Student: The target is L-rhamnose mutarotase: MRSVLALDLKDDAELIAQYEAHHRRIWPEIARHLRQHGVTAMEIYRLGTRMMMIMETDDAVFDAAAMAAATADDPKVREWEELMWRFQAPTPWTPTGQKWIPMTRIFDLAGQAGEEDQED

The starting nanobody, numbered sequentially along its chain, is: EVQLVESGGGVVQPGGSLRLSCAASGFTFSEYNMYWYRQAAGIERELIASIKTKGYTNYVDSVKGRFTISRDNSENTMYLQMNSLRAEDTGLYYCAALDPANVFGPPDYWGQGTLVTVSS

Folding the sequences together gives this model.
């Protein structure tokens, strides 16, 4: 499954630079945690203070609630998440207590009919 | 209005069985991942089982082989079959629902819980 999510950064050029530096080489424990839970791809993009994550998961392995529970039980993963909050900010639409939130897909070319291909 | 209503809790002897139900309304049940959580006295609520929209299941180690999660999309109902119950299974059992696109949780919807007491 492919997911697209949004999160902001604090509007401080030094904090943004530090955030990006942390992502050039993330902690090995974090990379392992993601892969063990069925995250098969993850990219993060930034424009100004807005970020977008594209994430792919293996449907047979990945479980959001199970990964959240494992995050809560791993001191190293919790330490990383607390470090990230130094740089991250909620978007105007982020519910209290949440970080990355899903974006709504408003268009998919593959779902559009060609001249011969009308489908429901 | 979204509702999740648990039922089937009760008092049972060690080694006994119970079947919990979670009746859902107010959302497209078949499009949501469904979860069972439990909360023992003095402990935070813990995830115990999940069933995804494509039917994949996951269990915490303490219930594997004893508990079976299932769903009936035509009845908008999720179930938890609990066998070989132990005293440590005593607690308040909650159902929860999560949109798969919300990959970092928490669950979007929660029930009120049904009490399970395992005592001799």
């Amino acid at each position: 499954m492919r997911s697209v999510l949004a999160l902001d950064l604090k509007d401080d050029a030094e904090l943004i630079a530090q955030y990006e530096a942390h992502h050039r080489r993330i902690w090995p424990e974090i990379a392992r945690h993601l892969r063990q839970h069925g995250v098969t791809a993850m990219e993060i993009y930034r424009l100004g203070t807005r970020m977008m994550m594209i994430m792919e998961t293996d449907d047979a392995v990945f479980d959001a609630a199970a990964m959240a529970a494992a995050t809560a039980d791993d001191p190293k993963v919790r330490e990383w998440e607390e470090l990230m909050w130094r740089f991250q900010a909620p978007t105007p639409w982020t519910p209290t207590g949440q970080k990355w939130i899903p974006m709504t897909r408003i268009f998919d070319l593959a779902g559009q009919a060609g001249e011969e291909d009308q489908e429901d | 209005e979204v509702q999740l209503v648990e039922s089937g809790g009760g008092v049972v002897q060690p080694g006994g069985s119970l079947r919990l139900s979670c009746a859902a309304s107010g959302f497209t049940f078949s499009e949501y991942n469904m979860y069972w959580y439990r909360q023992a006295a003095g402990i935070e609520r813990e995830l115990i089982a999940s069933i995804k929209t494509k039917g994949y299941t996951n269990y915490v180690d303490s219930v594997k082989g004893r508990f079976t999660i299932s769903r009936d999309n035509s009845e908008n109902t999720m179930y938890l079959q609990m066998n070989s119950l132990r005293a440590e299974d005593t607690g308040l059992y909650y159902c929860a629902a999560l949109d798969p696109a919300n990959v970092f949780g928490p669950p979007d919807y929660w029930g009120q819980g049904t009490l399970v007491t395992v005592s001799s």

Tutor: All structures and outcomes discussed here are computed, and none has been measured.

Student: What does Y56R in the binder's CDR2 do?

Tutor: It is expected to reduce affinity. Y56 rests against target D59 and A60, whereas the arginine variant cannot be placed on the target with confidence. A positive charge near an aspartate sounds attractive, but the flat ring probably suits this loop better. The starting sequence remains the working design.

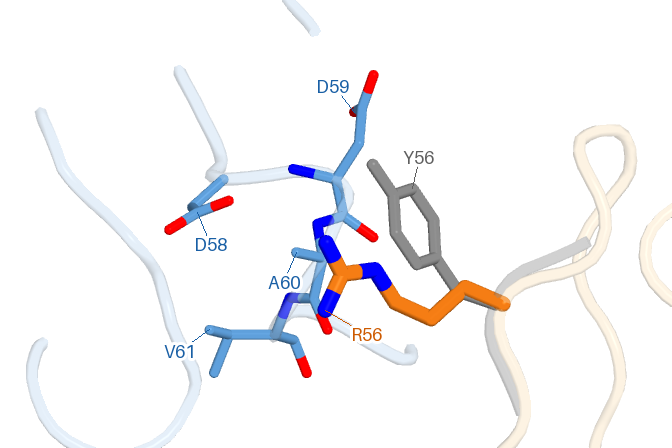
Y56R is laid onto the earlier design's pose near target D58 to V61, with the old side chain gray, the new one orange and target residues blue. In every panel, a dashed line is a polar contact in that particular model; the text counts only contacts that most of the models share.

Student: What about N58R, in the same binder loop?

Tutor: Computed binding goes up. N58 has no consistent partner, while R58 lies against target D63 and A66. The longer side chain seems to reach surface that asparagine cannot, and its charge may suit the acidic surroundings, although no salt bridge is modelled. N58R joins the working design.

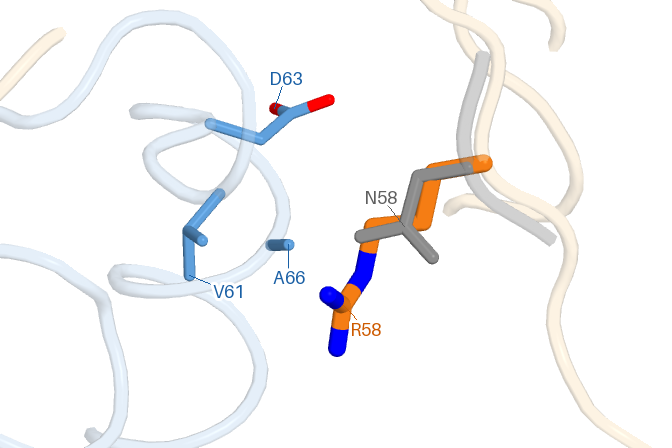
N58R is shown with target V61, D63 and A66.

Student: How do A101I and P106G fare together in CDR3?

Tutor: The pair is computed to be favorable, and both are kept. Binder A101 only grazes target M1, S3, L5 and P102, while I101 settles against P102. Binder P106 leans on target Q98, whereas G106 just brushes A68. Elsewhere, binder R58, P100 and N102 lose their packing against target D63, M1 and P102, respectively. The contacts do not readily explain the gain, and neither edit can be credited alone.

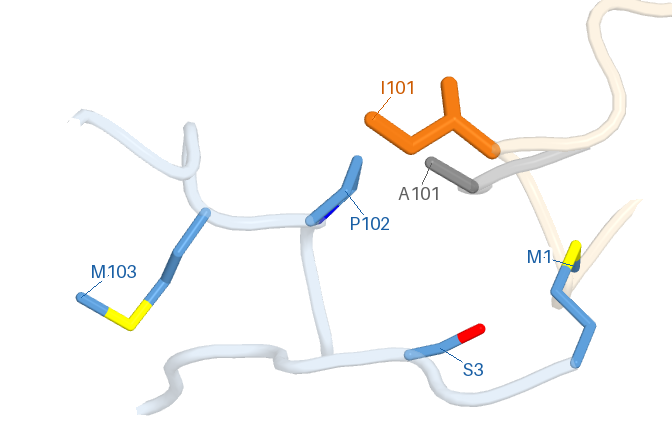
A101I is shown with target M1, S3, P102 and M103.

Student: What happens with K54R in CDR2?

Tutor: Computed binding is about unchanged. K54 lies against target D59 and forms a salt bridge with it, while R54 hardly reaches that residue. This suggests that the bridge contributes little, as is often true of charge pairs exposed to water. The working design keeps K54.

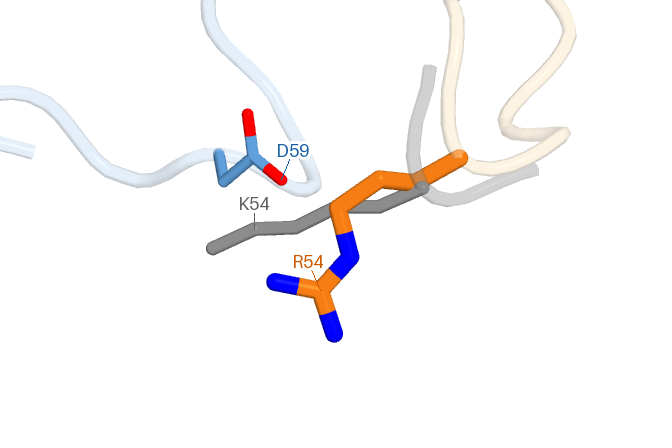
K54R is shown beside target D59.

Student: And P107W in CDR3?

Tutor: The modelled interface deteriorates sharply. P107 makes only glancing contact with target A65, and with tryptophan there is no reliable binding arrangement. Proline may hold the loop in shape, or the large indole may not fit; the contacts cannot distinguish these explanations. P107 stays.

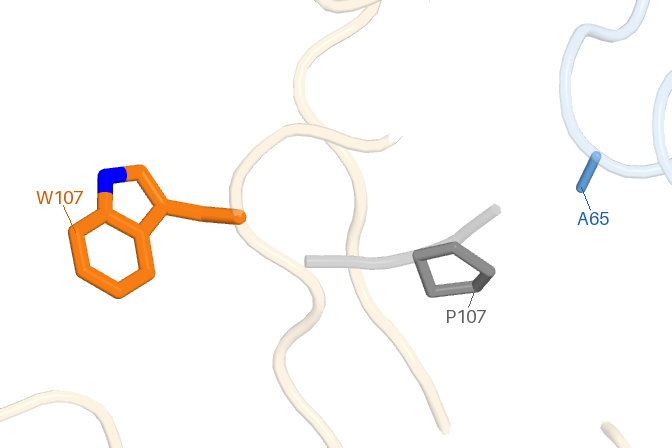
P107W is laid onto the earlier design's pose beside target A65.

Student: What comes of S50N in CDR2?

Tutor: It is expected to enhance affinity. Both serine and asparagine hydrogen-bond to target D63, and binder K54 loses its packing against target D59, so the contacts show no obvious gain. Perhaps the longer amide meets the carboxylate at a better distance or angle. N50 is carried forward.

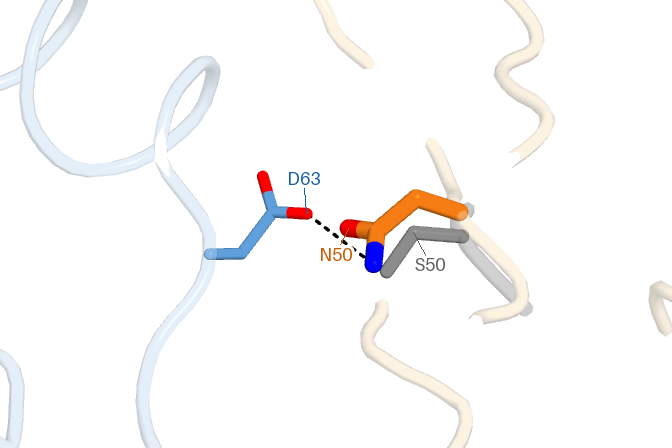
S50N is shown beside target D63.

Student: How does the binder respond to Y56N?

Tutor: Computed binding goes down. Tyrosine covers target D59 and A60, which asparagine only skims. New contacts appear elsewhere: binder L47 meets target A69, binder K52 meets target D63, and binder R58 hydrogen-bonds to the backbone of target V61. They evidently do not compensate. With arginine also unfavorable, the broad ring seems to matter here, and Y56 is retained.

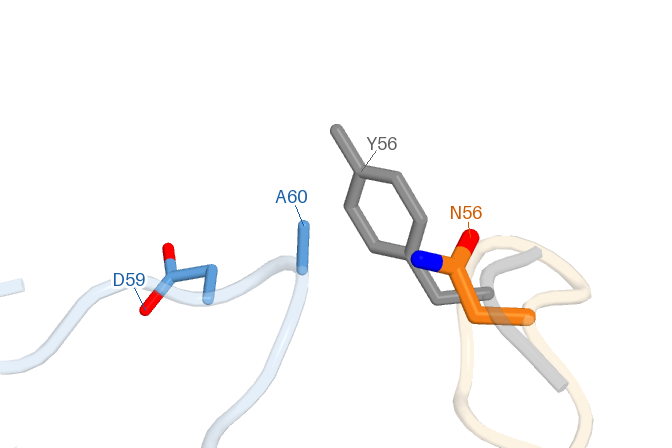
Y56N is shown with target D59 and A60.

Student: What does R58F do in CDR2?

Tutor: It is computed to be strongly unfavorable. R58 sits against target A66, while the phenylalanine variant has no trustworthy placement from which to read contacts. Since arginine outperforms both asparagine and phenylalanine, this position may need reach combined with a flexible, polar end. The working design keeps R58.

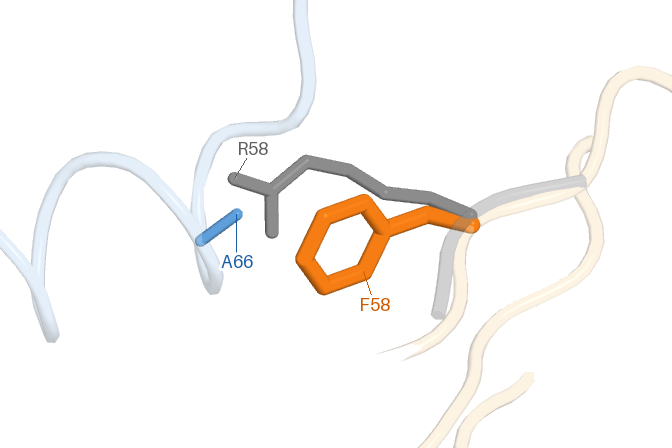
R58F is shown beside target A66.

Student: What about V103W with F104N in CDR3?

Tutor: Computed binding goes down steeply. Binder V103 nestles against target S3, L5, M55 and F62; W103 keeps the last three and trades S3 for A64. Binder F104 lies among target L5, M53, M55, M67 and W100, while N104 leaves them all for Q98. Withdrawing a phenyl ring from such a hydrophobic patch is a plausible cause, but the bulk of tryptophan may also hurt, and this variant cannot separate them. Neither edit is kept.

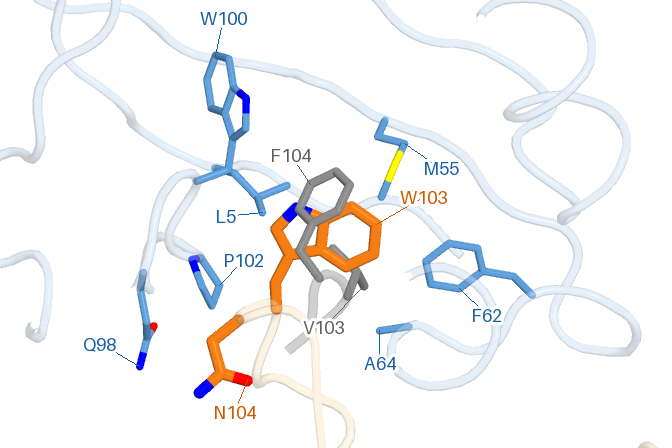
V103W and F104N are shown with target L5, M55, F62, A64, Q98, W100 and P102.

Student: How does K52N in CDR2 turn out?

Tutor: The modelled interface improves. K52 hydrogen-bonds to the backbone of target D59 and F62. N52 keeps only the bond to D59, and binder K54 regains its packing against that residue. A shorter side chain may fit the loop more easily and give up less freedom on binding, which could outweigh the lost bond. N52 enters the working design.

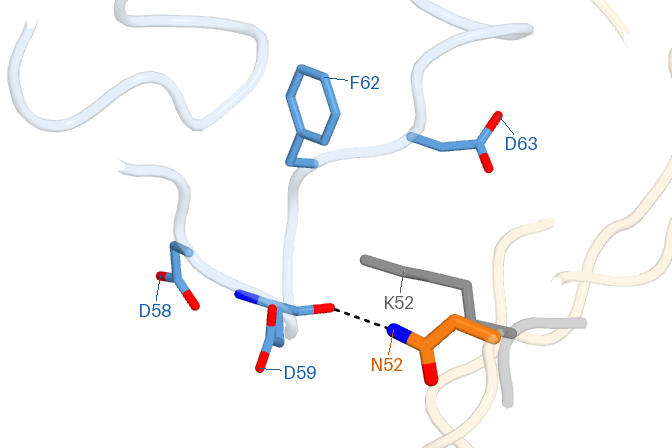
K52N is shown with target D58, D59, F62 and D63.

Student: And L98Y in CDR3?

Tutor: It is expected to reduce affinity greatly. L98 lightly touches target A64 and A65, and tyrosine presses more firmly against A64. However, binder V103 loses target M55, and binder F104 loses target M67. The larger residue may shift CDR3 away from the hydrophobic patch, making its local gain costly. L98 stays.

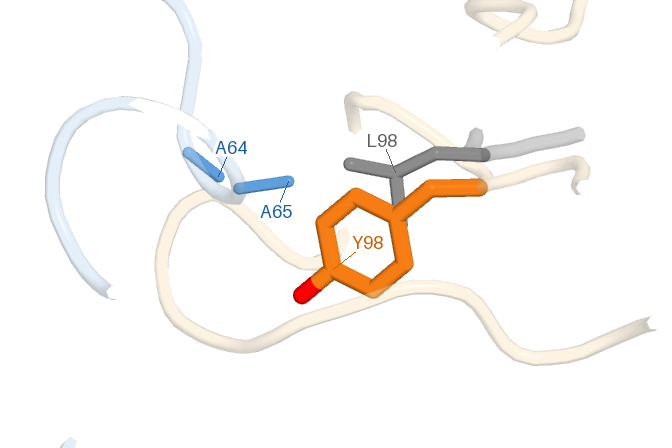
L98Y is shown with target A64 and A65.

Student: What is the effect of I101V in that loop?

Tutor: It is computed to be roughly neutral. Isoleucine and valine both rest against target P102, so the extra carbon of isoleucine appears dispensable. Either branched side chain offers a nonpolar surface to the proline ring. The working design retains I101.

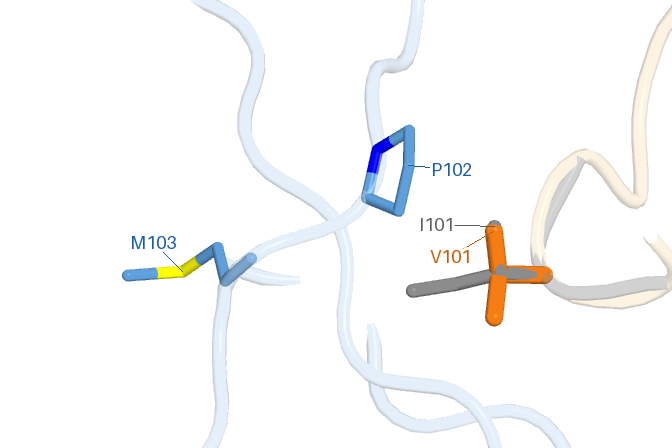
I101V is shown with target P102 and M103.

Student: What does N52R do in CDR2?

Tutor: The modelled interface deteriorates. Arginine preserves asparagine's hydrogen bond to the backbone of target D59, adds one to the backbone of F62 and lies against D63. Those added contacts do not explain the decline. Lysine also fares worse than asparagine, which suggests a cost to fitting a long, charged side chain here. N52 remains.

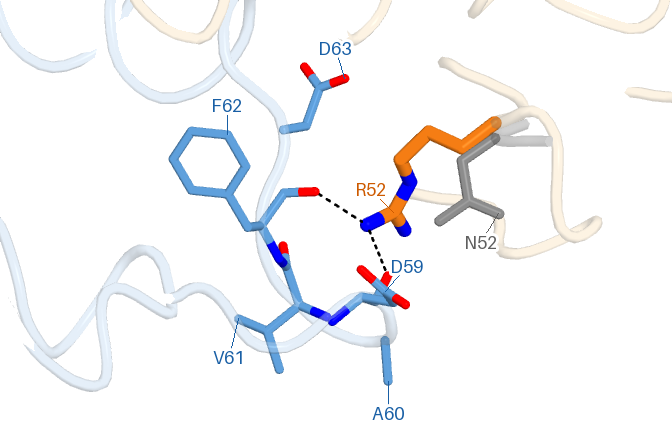
N52R is shown with target D59 through D63.

Student: And N52H at the same position?

Tutor: Predicted affinity holds about steady. Histidine rests against target D59 without the backbone hydrogen bond that asparagine makes. That bond therefore seems replaceable, and being fairly compact and largely uncharged may matter more. The working design still carries N52.

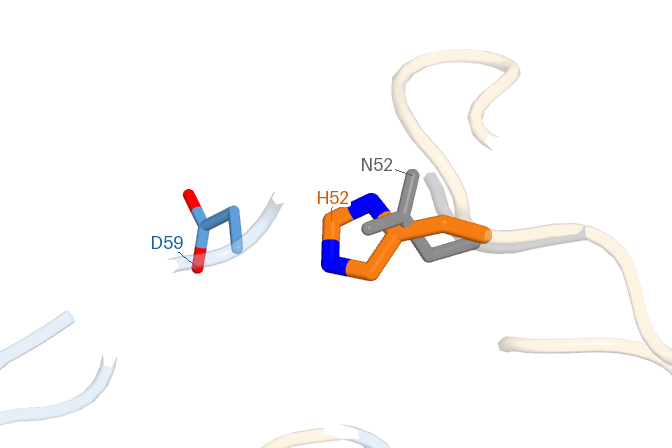
N52H is shown beside target D59.

Student: How does N50I in CDR2 fare?

Tutor: It is computed to be highly unfavorable. In the working design, N50 both touches target D63 and hydrogen-bonds to it; isoleucine keeps the touch but cannot make the bond. Binder R58 also leaves target A66 and bonds to the backbone of target V61. Serine and asparagine can each donate a hydrogen bond, so the likely problem is covering a carboxylate with a nonpolar group. N50 is kept.

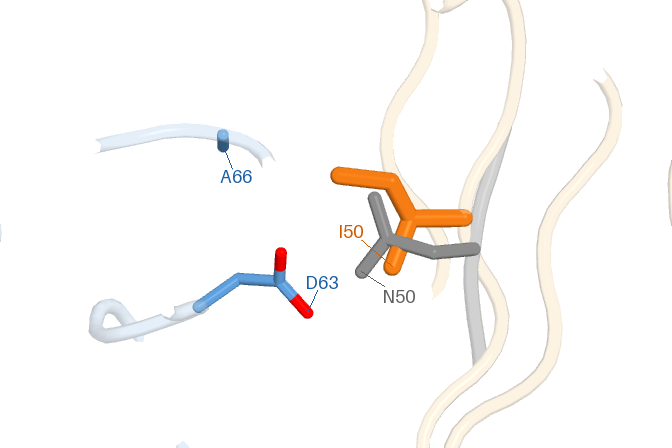
N50I is shown with target D63 and A66.

Student: What about K54R in CDR2 combined with N102I in CDR3?

Tutor: Computed binding stays much the same. This time R54 reproduces lysine's packing and salt bridge with target D59. Binder residue 102 only brushes target A64 and P102, whether it is asparagine or isoleucine, so the added hydrophobic surface seems to go unused. Neither edit is adopted.

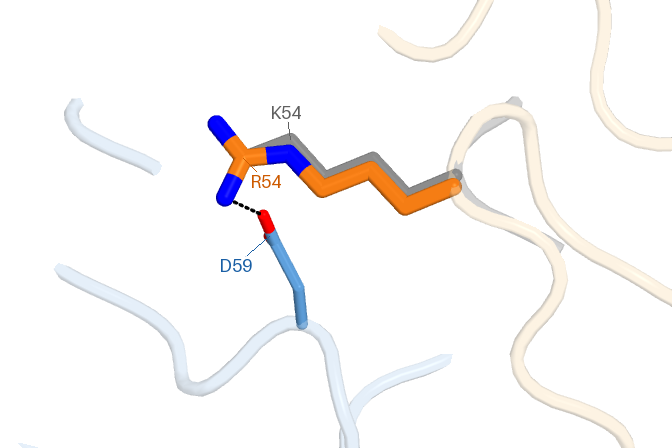
K54R is shown next to target D59.

Student: Which design comes out best overall?

Tutor: It is the working design carrying S50N, K52N, N58R, A101I and P106G. Its predicted binding is far better than that of the starting nanobody, and its interface is modelled with confidence.

Its sequence is: EVQLVESGGGVVQPGGSLRLSCAASGFTFSEYNMYWYRQAAGIERELIANINTKGYTRYVDSVKGRFTISRDNSENTMYLQMNSLRAEDTGLYYCAALDPINVFGGPDYWGQGTLVTVSS

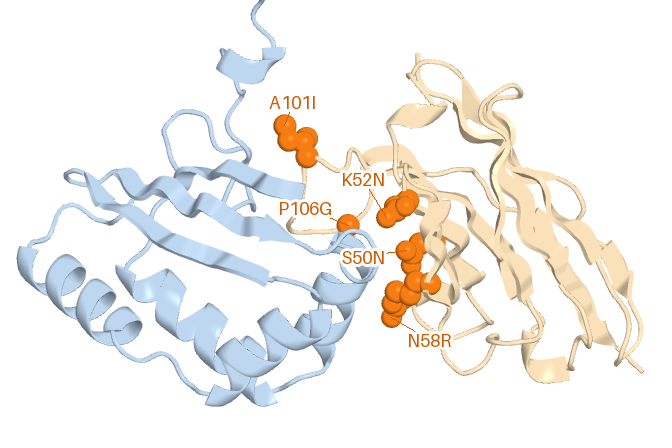
The whole final complex is shown with the target pale blue, the binder pale orange and the side chains that differ from the start as orange spheres.

Student: What does this target want from a binder?

Tutor: The predictions favor hydrophobic CDR3 side chains against the target's strands and nearby residues. Binder V103 and F104 together cover target L5, M53, M55, F62, M67 and W100, though their separate contributions are unresolved. Beside them, binder P100 meets target M1, and either isoleucine or valine at binder position 101 suits target P102.

Along the target stretch from D59 to A66, they favor well-fitted polar groups. Binder position 50 prefers a hydrogen-bond donor for target D63, with asparagine ahead of serine. Binder position 52 does best with asparagine or histidine, 56 with tyrosine and 58 with arginine, while 54 accepts lysine or arginine. Binder Y35 also bonds to target D63, and framework L47 rests on target A65 and A66, but no variant probes either.

The predictions argue against nonpolar replacements at binder positions 50 and 58, long positive side chains at 52, removing the ring at 56, bulky aromatics at 98 or 107, and pairing V103W with F104N. Overall, they favor keeping the hydrophobic patch covered and giving the acidic loop polar partners that fit, over simply adding charge, bulk or contacts.